Reading the interface between a nanobody and an Anabaena ATPase

The binder covers a helical surface, with adjoining loops, where aromatic side chains lie beside polar and acidic ones. The target is an ATPase from Anabaena sp. FACHB-1237, possibly just one domain of it, and the binder is a 124-residue nanobody. All structures and binding effects here are computed predictions, not experimental findings.

Target sequence: MDNLLSQVKAESSAINSVNIGNISIFGGADKSYESDPLMDNLLSQVKGDIAKKEAEEELRKQAEIAREKQRQAEIKAQELVKLEKQAQEWLKKLDPLSTEGLWFEGFARNYPSKLAAAIDYLNDN

Starting nanobody: QVQLVESGGGLVQAGGSLRLSCAASERISSFKSVGWFRQAPGKEREFVAAIYGRNDYADYADSVKGRFTISRDNNKNTISLQMNSLKPEDTAVYYCAASRRIPPFLSGEGVEHWGQGTQVTVSS

Predicted structure:
Amino acid sequence: MDNLLSQVKAESSAINSVNIGNISIFGGADKSYESDPLMDNLLSQVKGDIAKKEAEEELRKQAEIAREKQRQAEIKAQELVKLEKQAQEWLKKLDPLSTEGLWFEGFARNYPSKLAAAIDYLNDN
Amino acid sequence: QVQLVESGGGLVQAGGSLRLSCAASERISSFKSVGWFRQAPGKEREFVAAIYGRNDYADYADSVKGRFTISRDNNKNTISLQMNSLKPEDTAVYYCAASRRIPPFLSGEGVEHWGQGTQVTVSS
Repeated sequence: MDNLLSQVKAESSAINSVNIGNISIFGGADKSYESDPLMDNLLSQVKGDIAKKEAEEELRKQAEIAREKQRQAEIKAQELVKLEKQAQEWLKKLDPLSTEGLWFEGFARNYPSKLAAAIDYLNDN
Repeated sequence: QVQLVESGGGLVQAGGSLRLSCAASERISSFKSVGWFRQAPGKEREFVAAIYGRNDYADYADSVKGRFTISRDNNKNTISLQMNSLKPEDTAVYYCAASRRIPPFLSGEGVEHWGQGTQVTVSS
């Protein structure tokens, strides 16, 4: 039942079980002459392995978030390029003396450029 | 789903002023175009004023230029129409209008949401 403990006694005792801080959980890692060094080493390795897995998982999550953000940015950039071309063509065809052309001149006044205004005008979003 | 509710209509003598207000159930900053139309008895609904785009370009029907001022207050979430020097021919039901696009509002085409209307009556 609890004789997995006999395995722990196979090795030496010089272990720095510093990882836990609550080192006395098993009854004082102090004076247990032989059994504590091996147990403390195993516990240190397990805690290290768990922390490593958690750090790796967090890195994977952050990488996935970054990839998704980049993919969304690329999609938006492609949509903007397409919209810019549509706006350039629309501006070339616009009759500046038409009702829409006269309205557009006023609409565009506070934009940095007529192209920027046309992009906003044609954007269905 | 989107609701626009006008207020501020009523009876006023010629030369007087009224301020219409339109409250929206969504943030008005989400609309690229907001505006006002009116319909007099026996006539088609006509464009009055609109604010377009991110620069809040305002445009007005010729019949109201210099007398009416449209404004948008994103903090109060309202669209307003200040009407000065009112004339009997301004008598109509006034409708608030909104769209997520910048359509040519002049005919009402492309308006996505209409208010229920508020009566403005200008007596001589």

Numbering is sequential along each chain, not by an antibody scheme. Initially, binder Y52 and Y57 in CDR2 and I102 in CDR3 rest against target W103 and F107. Binder K32 in CDR1 and R54 in CDR2 form salt bridges with target D120, while binder N55 lies against target N110 and Y111. Mutations always refer to the binder. Each candidate is built on and compared with the baseline, the best design so far.

1. Q: What is the predicted binding consequence of Y52→I + G53→E + L106→S? A: Decline. The candidate has no reliable modelled pose, so its new contacts are unknown. Isoleucine removes the ring that lay on target W103 and F107, and glutamate adds bulk and negative charge where G53 grazed target F107, Y111 and D120. Either could hurt. L106, in CDR3, had no consistent contact.

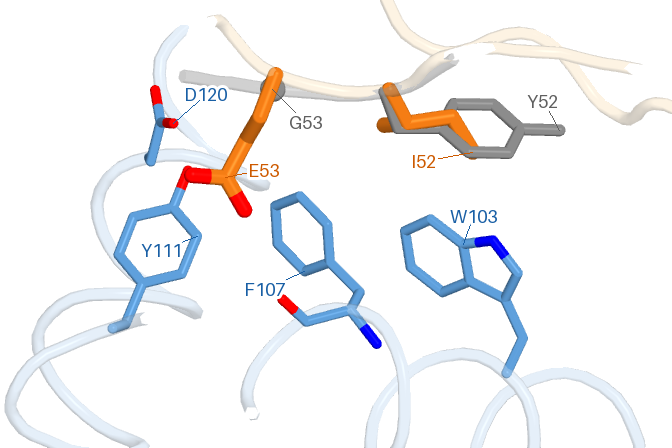
Y52→I and G53→E overlaid on the baseline pose near target W103, F107, Y111 and D120, with old side chains gray, new ones orange and target residues blue. Throughout, dashed lines are the polar contacts of just the one model drawn; the text counts only contacts that most of the models share.

2. Q: Assume K32→I + Y57→K + P104→M were introduced. Is binding predicted to drop? A: Yes, it is, and the placement becomes uncertain. Isoleucine cannot reproduce K32's salt bridge with target D120 or its hydrogen bonds to the D120 and N123 backbone. Lysine replaces a ring that covered target W103, G106 and F107, while P104 in CDR3 only brushed target Y121. The three effects cannot be separated.

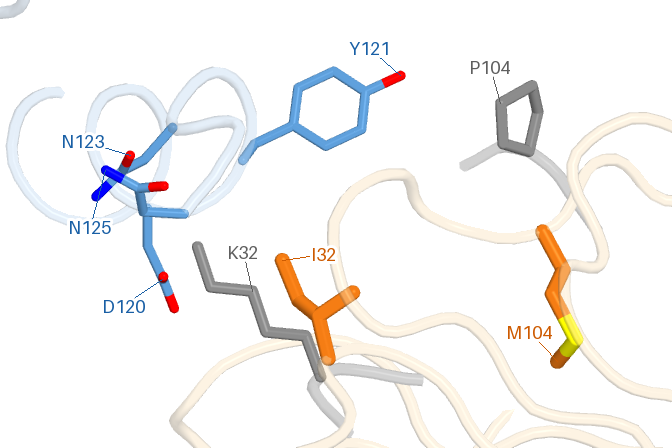
K32→I and P104→M overlaid on the baseline pose near target D120, Y121, N123 and N125.

3. Q: Is Y52→N + Y57→L + R101→M likely to gain or lose affinity? A: It is predicted to lose affinity. No dependable pose emerges. Both tyrosines facing target W103 and F107 give way to smaller side chains, plausibly leaving those rings poorly covered. Methionine also removes a CDR3 positive charge that lightly touched target D124.

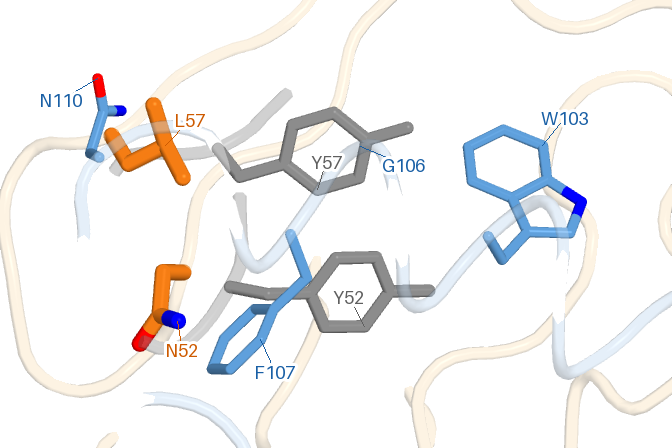
Y52→N and Y57→L with target W103, G106, F107 and N110.

4. Q: Tighter or looser predicted binding after N55→S + Y57→R + I102→F? A: Looser, with no trustworthy pose. N55 hydrogen-bonded to the backbone of target F107, which the shorter serine may not reach. Arginine puts a charge where Y57 met aromatic surface, and phenylalanine may crowd the space I102 filled among target W103, F107, D120 and Y121.

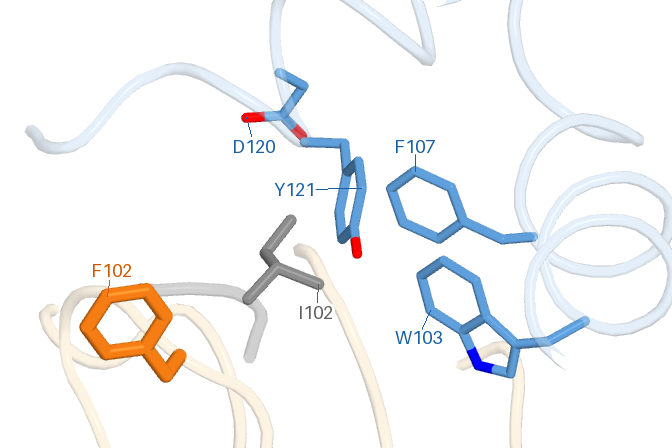
I102→F overlaid on the baseline pose among target W103, F107, D120 and Y121.

5. Q: Would dropping Y52→G from the panel mean missing a better binder? A: No, predicted binding declines. This lone mutation isolates position 52: without the side chain that lay on target W103 and F107, the model cannot place the nanobody with confidence. Lost aromatic packing is the likely reason, though glycine may also loosen CDR2.

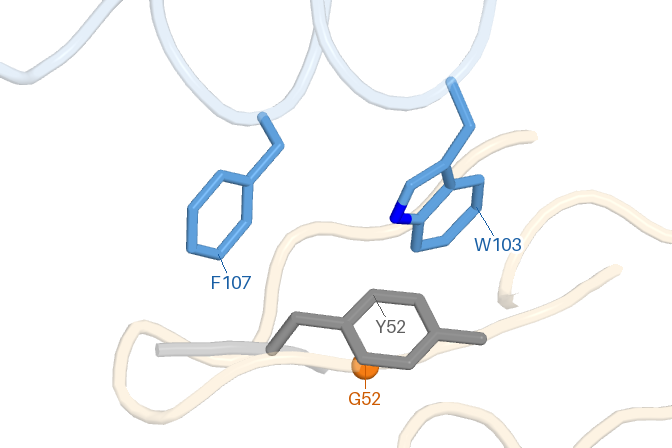
Y52→G beside target W103 and F107.

6. Q: Give a verdict on the predicted effect of R101→Y + I102→D on binding. A: Decline. The binding geometry is unresolved. Aspartate brings a negative charge to the largely hydrophobic site of I102, close to target D120, so burial and repulsion could both be costly. Tyrosine meanwhile removes the positive charge near target D124.

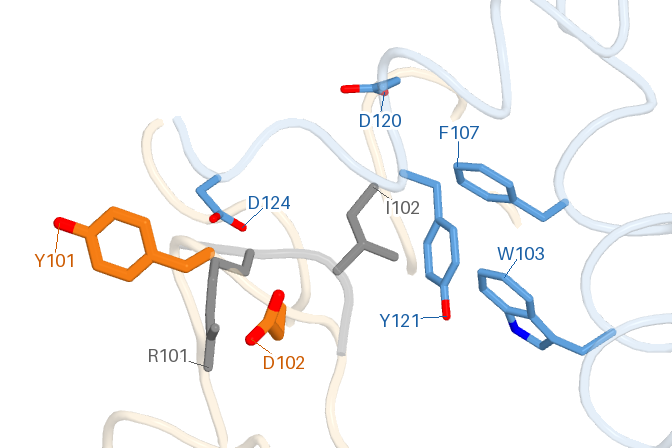
R101→Y and I102→D overlaid on the baseline pose near target W103, F107, D120, Y121 and D124.

7. Q: Suppose K32→Q + I102→F were made. Is binding predicted to drop? A: Yes, a drop is expected. Glutamine can hydrogen-bond but cannot keep the salt bridge to target D120, and a rigid phenyl ring may fit poorly where I102 met target W103, F107 and Y121. With paired mutations and no settled pose, neither explanation is established.

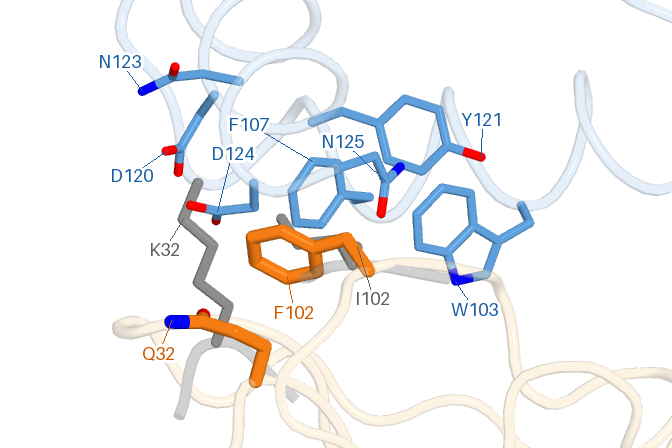
K32→Q and I102→F with target W103, F107, D120, Y121 and N123.

8. Q: Assess whether I102→M is likely to gain or lose affinity. A: Likely neither; predicted affinity roughly holds. Methionine is hydrophobic and flexible, so it may stand in for isoleucine against target W103, F107 and Y121. The pose is too uncertain to confirm that packing, and the starting design remains the baseline.

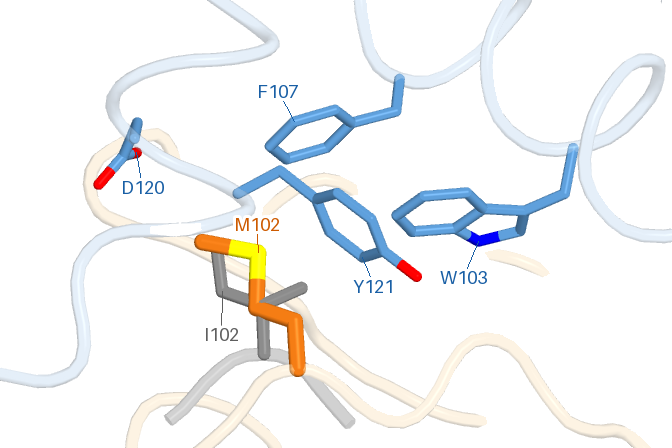
I102→M among target W103, F107, D120 and Y121.

9. Q: Is binding predicted to be tighter or looser after K32→R + R54→S? A: Tighter. R32 keeps lysine's salt bridge to target D120 and its hydrogen bonds to the D120 and N123 backbone, and also lies against target N123 and N125. Position 54 trades its D120 salt bridge and a hydrogen bond with target Y111 for hydrogen bonds to D120 from both its backbone and the serine hydroxyl. One broad cation and a small polar neighbour may suit this aspartate better than two long cations. Both mutations enter the baseline, with the credit undivided.

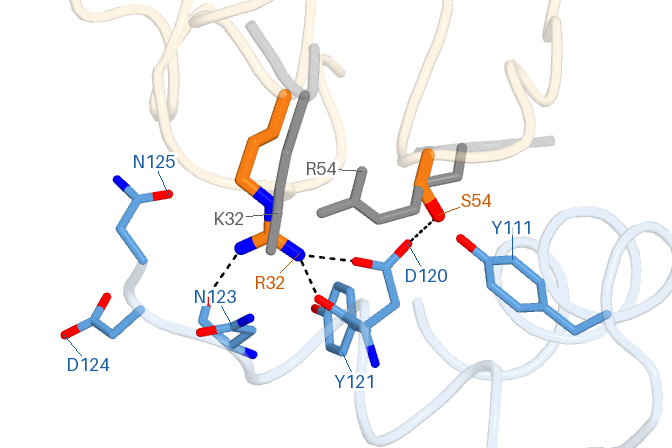
K32→R and R54→S with target Y111, D120, N123 and N125.

10. Q: Would leaving out Y57→K + D59→I mean missing a better binder? A: No, predicted binding falls sharply, and no convincing pose remains. Lysine probably covers target W103, G106 and F107 less well than the flat tyrosine did. Isoleucine removes a CDR2 carboxylate that skimmed target W103. Either change, or both, could account for the large loss.

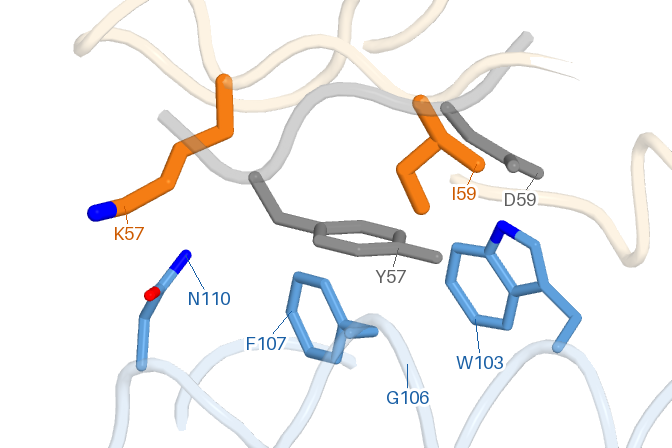
Y57→K and D59→I with target W103, G106, F107 and N110.

11. Q: Describe the predicted binding consequence of D56→S + I102→T. A: Decline. The model leaves the placement in doubt. D56 in CDR2 had only marginal contact with target N110, whereas I102 nestled among target W103, F107 and Y121. The smaller, more polar threonine is therefore the likelier cause, although it is not tested alone.

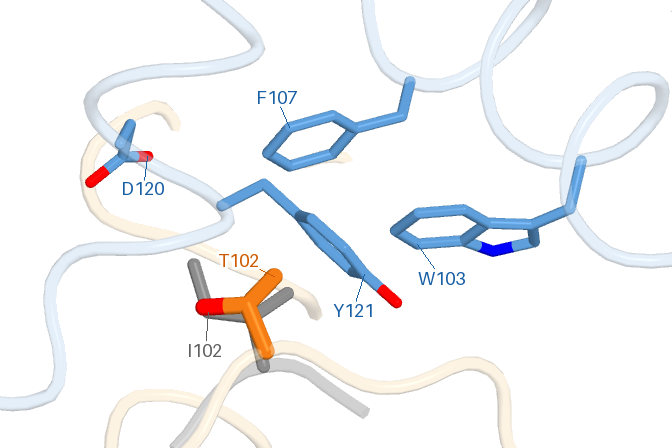
I102→T among target W103, F107, D120 and Y121.

12. Q: Assume G53→L + Y57→K were introduced. Is binding predicted to drop? A: Yes, it is predicted to weaken, without a reliable pose. Leucine needs room that glycine, close to target F107, Y111 and D120, did not. Lysine again takes the ring off target W103 and F107. Every replacement of Y57 so far accompanies a loss, but always alongside other mutations.

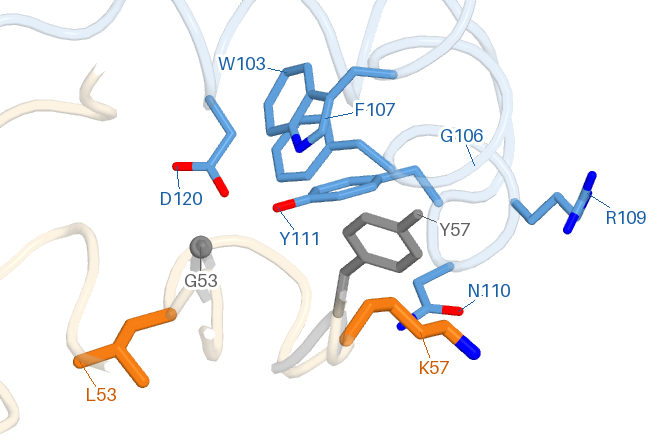
G53→L and Y57→K overlaid on the baseline pose near target W103, G106, F107, Y111 and D120.

13. Q: Is I28→T + Y52→V + S54→P expected to gain or lose affinity? A: It is expected to lose affinity, and its new contacts cannot be read with confidence. Valine offers target W103 and F107 less surface than tyrosine. Proline has neither a hydroxyl nor a backbone NH, so it cannot donate the hydrogen bonds S54 made to target D120. I28, in CDR1, had no lasting contact.

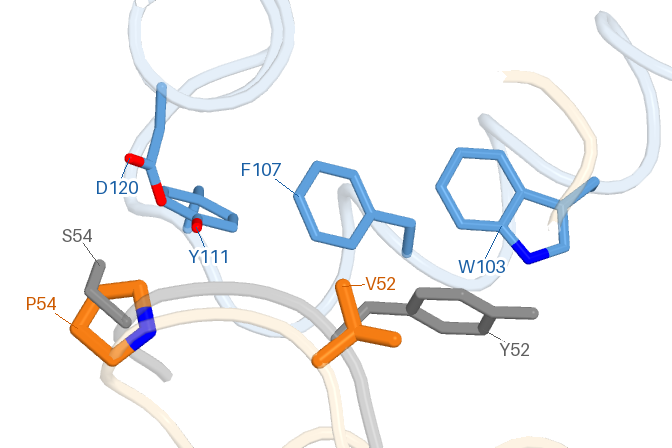
Y52→V and S54→P with target W103, F107, Y111 and D120.

14. Q: Tighter or looser predicted binding after P104→G? A: Much tighter. In the baseline, P104 rests on target W103, whereas G104 makes no persistent contact. Elsewhere, binder D59 gains a hydrogen bond to target W103 and binder P103 settles against target Y121, while I102 loses its contact with target D120. Replacing a rigid proline plausibly lets CDR3 and its neighbours seat better. The mutation is carried forward.

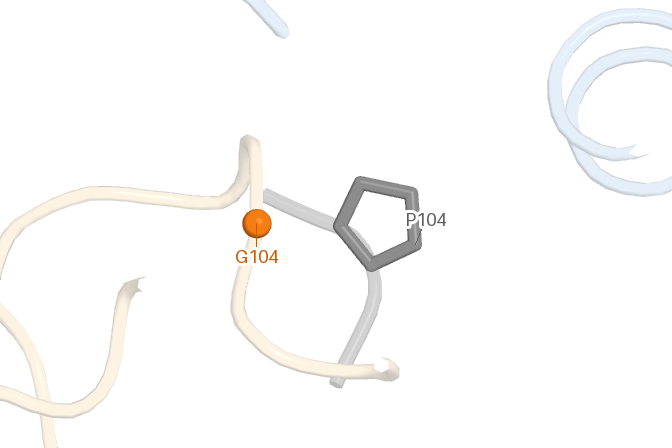
P104→G, with the old binder overlaid on the new pose and no target residue near enough to be drawn.

15. Q: Would dropping V34→M + P103→R + G110→A mean missing a better binder? A: Yes, it is predicted to bind better, and all three mutations join the baseline. Binder P103 lay only against target Y121. R103 keeps that packing, extends it to target L122, forms a salt bridge with target E100 and makes a backbone-to-backbone hydrogen bond with Y121, plausibly using the NH that proline lacks. Binder R32 exchanges its hydrogen bonds to the D120 and N123 backbone for one to the N125 backbone, while binder N55 and R100 gain packing on target N110 and N125, respectively. Binder positions 34 (CDR1) and 110 (CDR3) make no regular contact before or after, so R103 is the likeliest contributor, though it is not isolated.

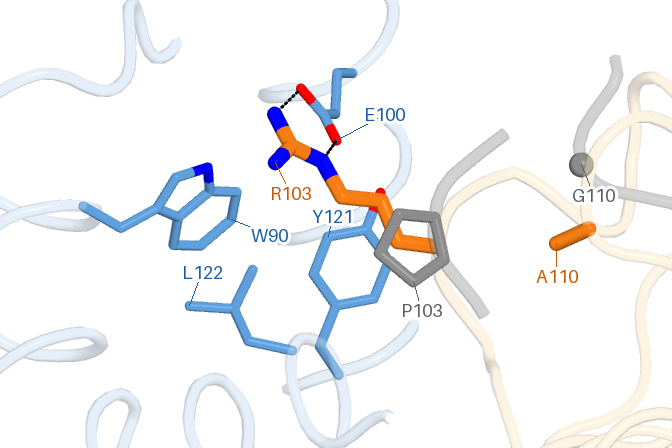
P103→R and G110→A with target W90, E100, Y121 and L122.

The best design overall is candidate 15, carrying K32→R + V34→M + R54→S + P103→R + P104→G + G110→A. It has a confidently modelled interface and is predicted to bind far better than the starting nanobody.

Final nanobody: QVQLVESGGGLVQAGGSLRLSCAASERISSFRSMGWFRQAPGKEREFVAAIYGSNDYADYADSVKGRFTISRDNNKNTISLQMNSLKPEDTAVYYCAASRRIRGFLSGEAVEHWGQGTQVTVSS

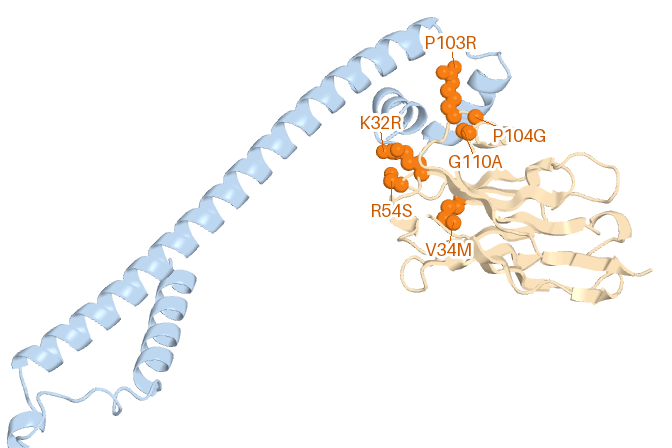
The final complex, with the target pale blue, the binder pale orange and side chains that differ from the start as orange spheres.

On this target, the predictions favor hydrophobic cover for the aromatic patch around W103 and F107. Binder Y52 and Y57 supply rings, with the evidence clearest for Y52, and position 102 suits isoleucine or perhaps methionine. At the edges, binder D59 hydrogen-bonds to target W103 and binder N55 to the backbone of target N110.

Around that patch, the predictions favor arginines: binder R32 for target D120, N123 and N125, and binder R103 for target E100, Y121 and L122, with binder R100 and R101 resting on target N125 and D124. Serine suits binder position 54 in combination with R32, and glycine at 104 gives the clearest single-mutation gain.

The predictions argue against losing either tyrosine, neutralizing position 32, enlarging G53, putting proline at 54, or placing a polar or aromatic side chain at 102. Apart from the loss of Y52, these cautions rest on combined mutations and remain tentative.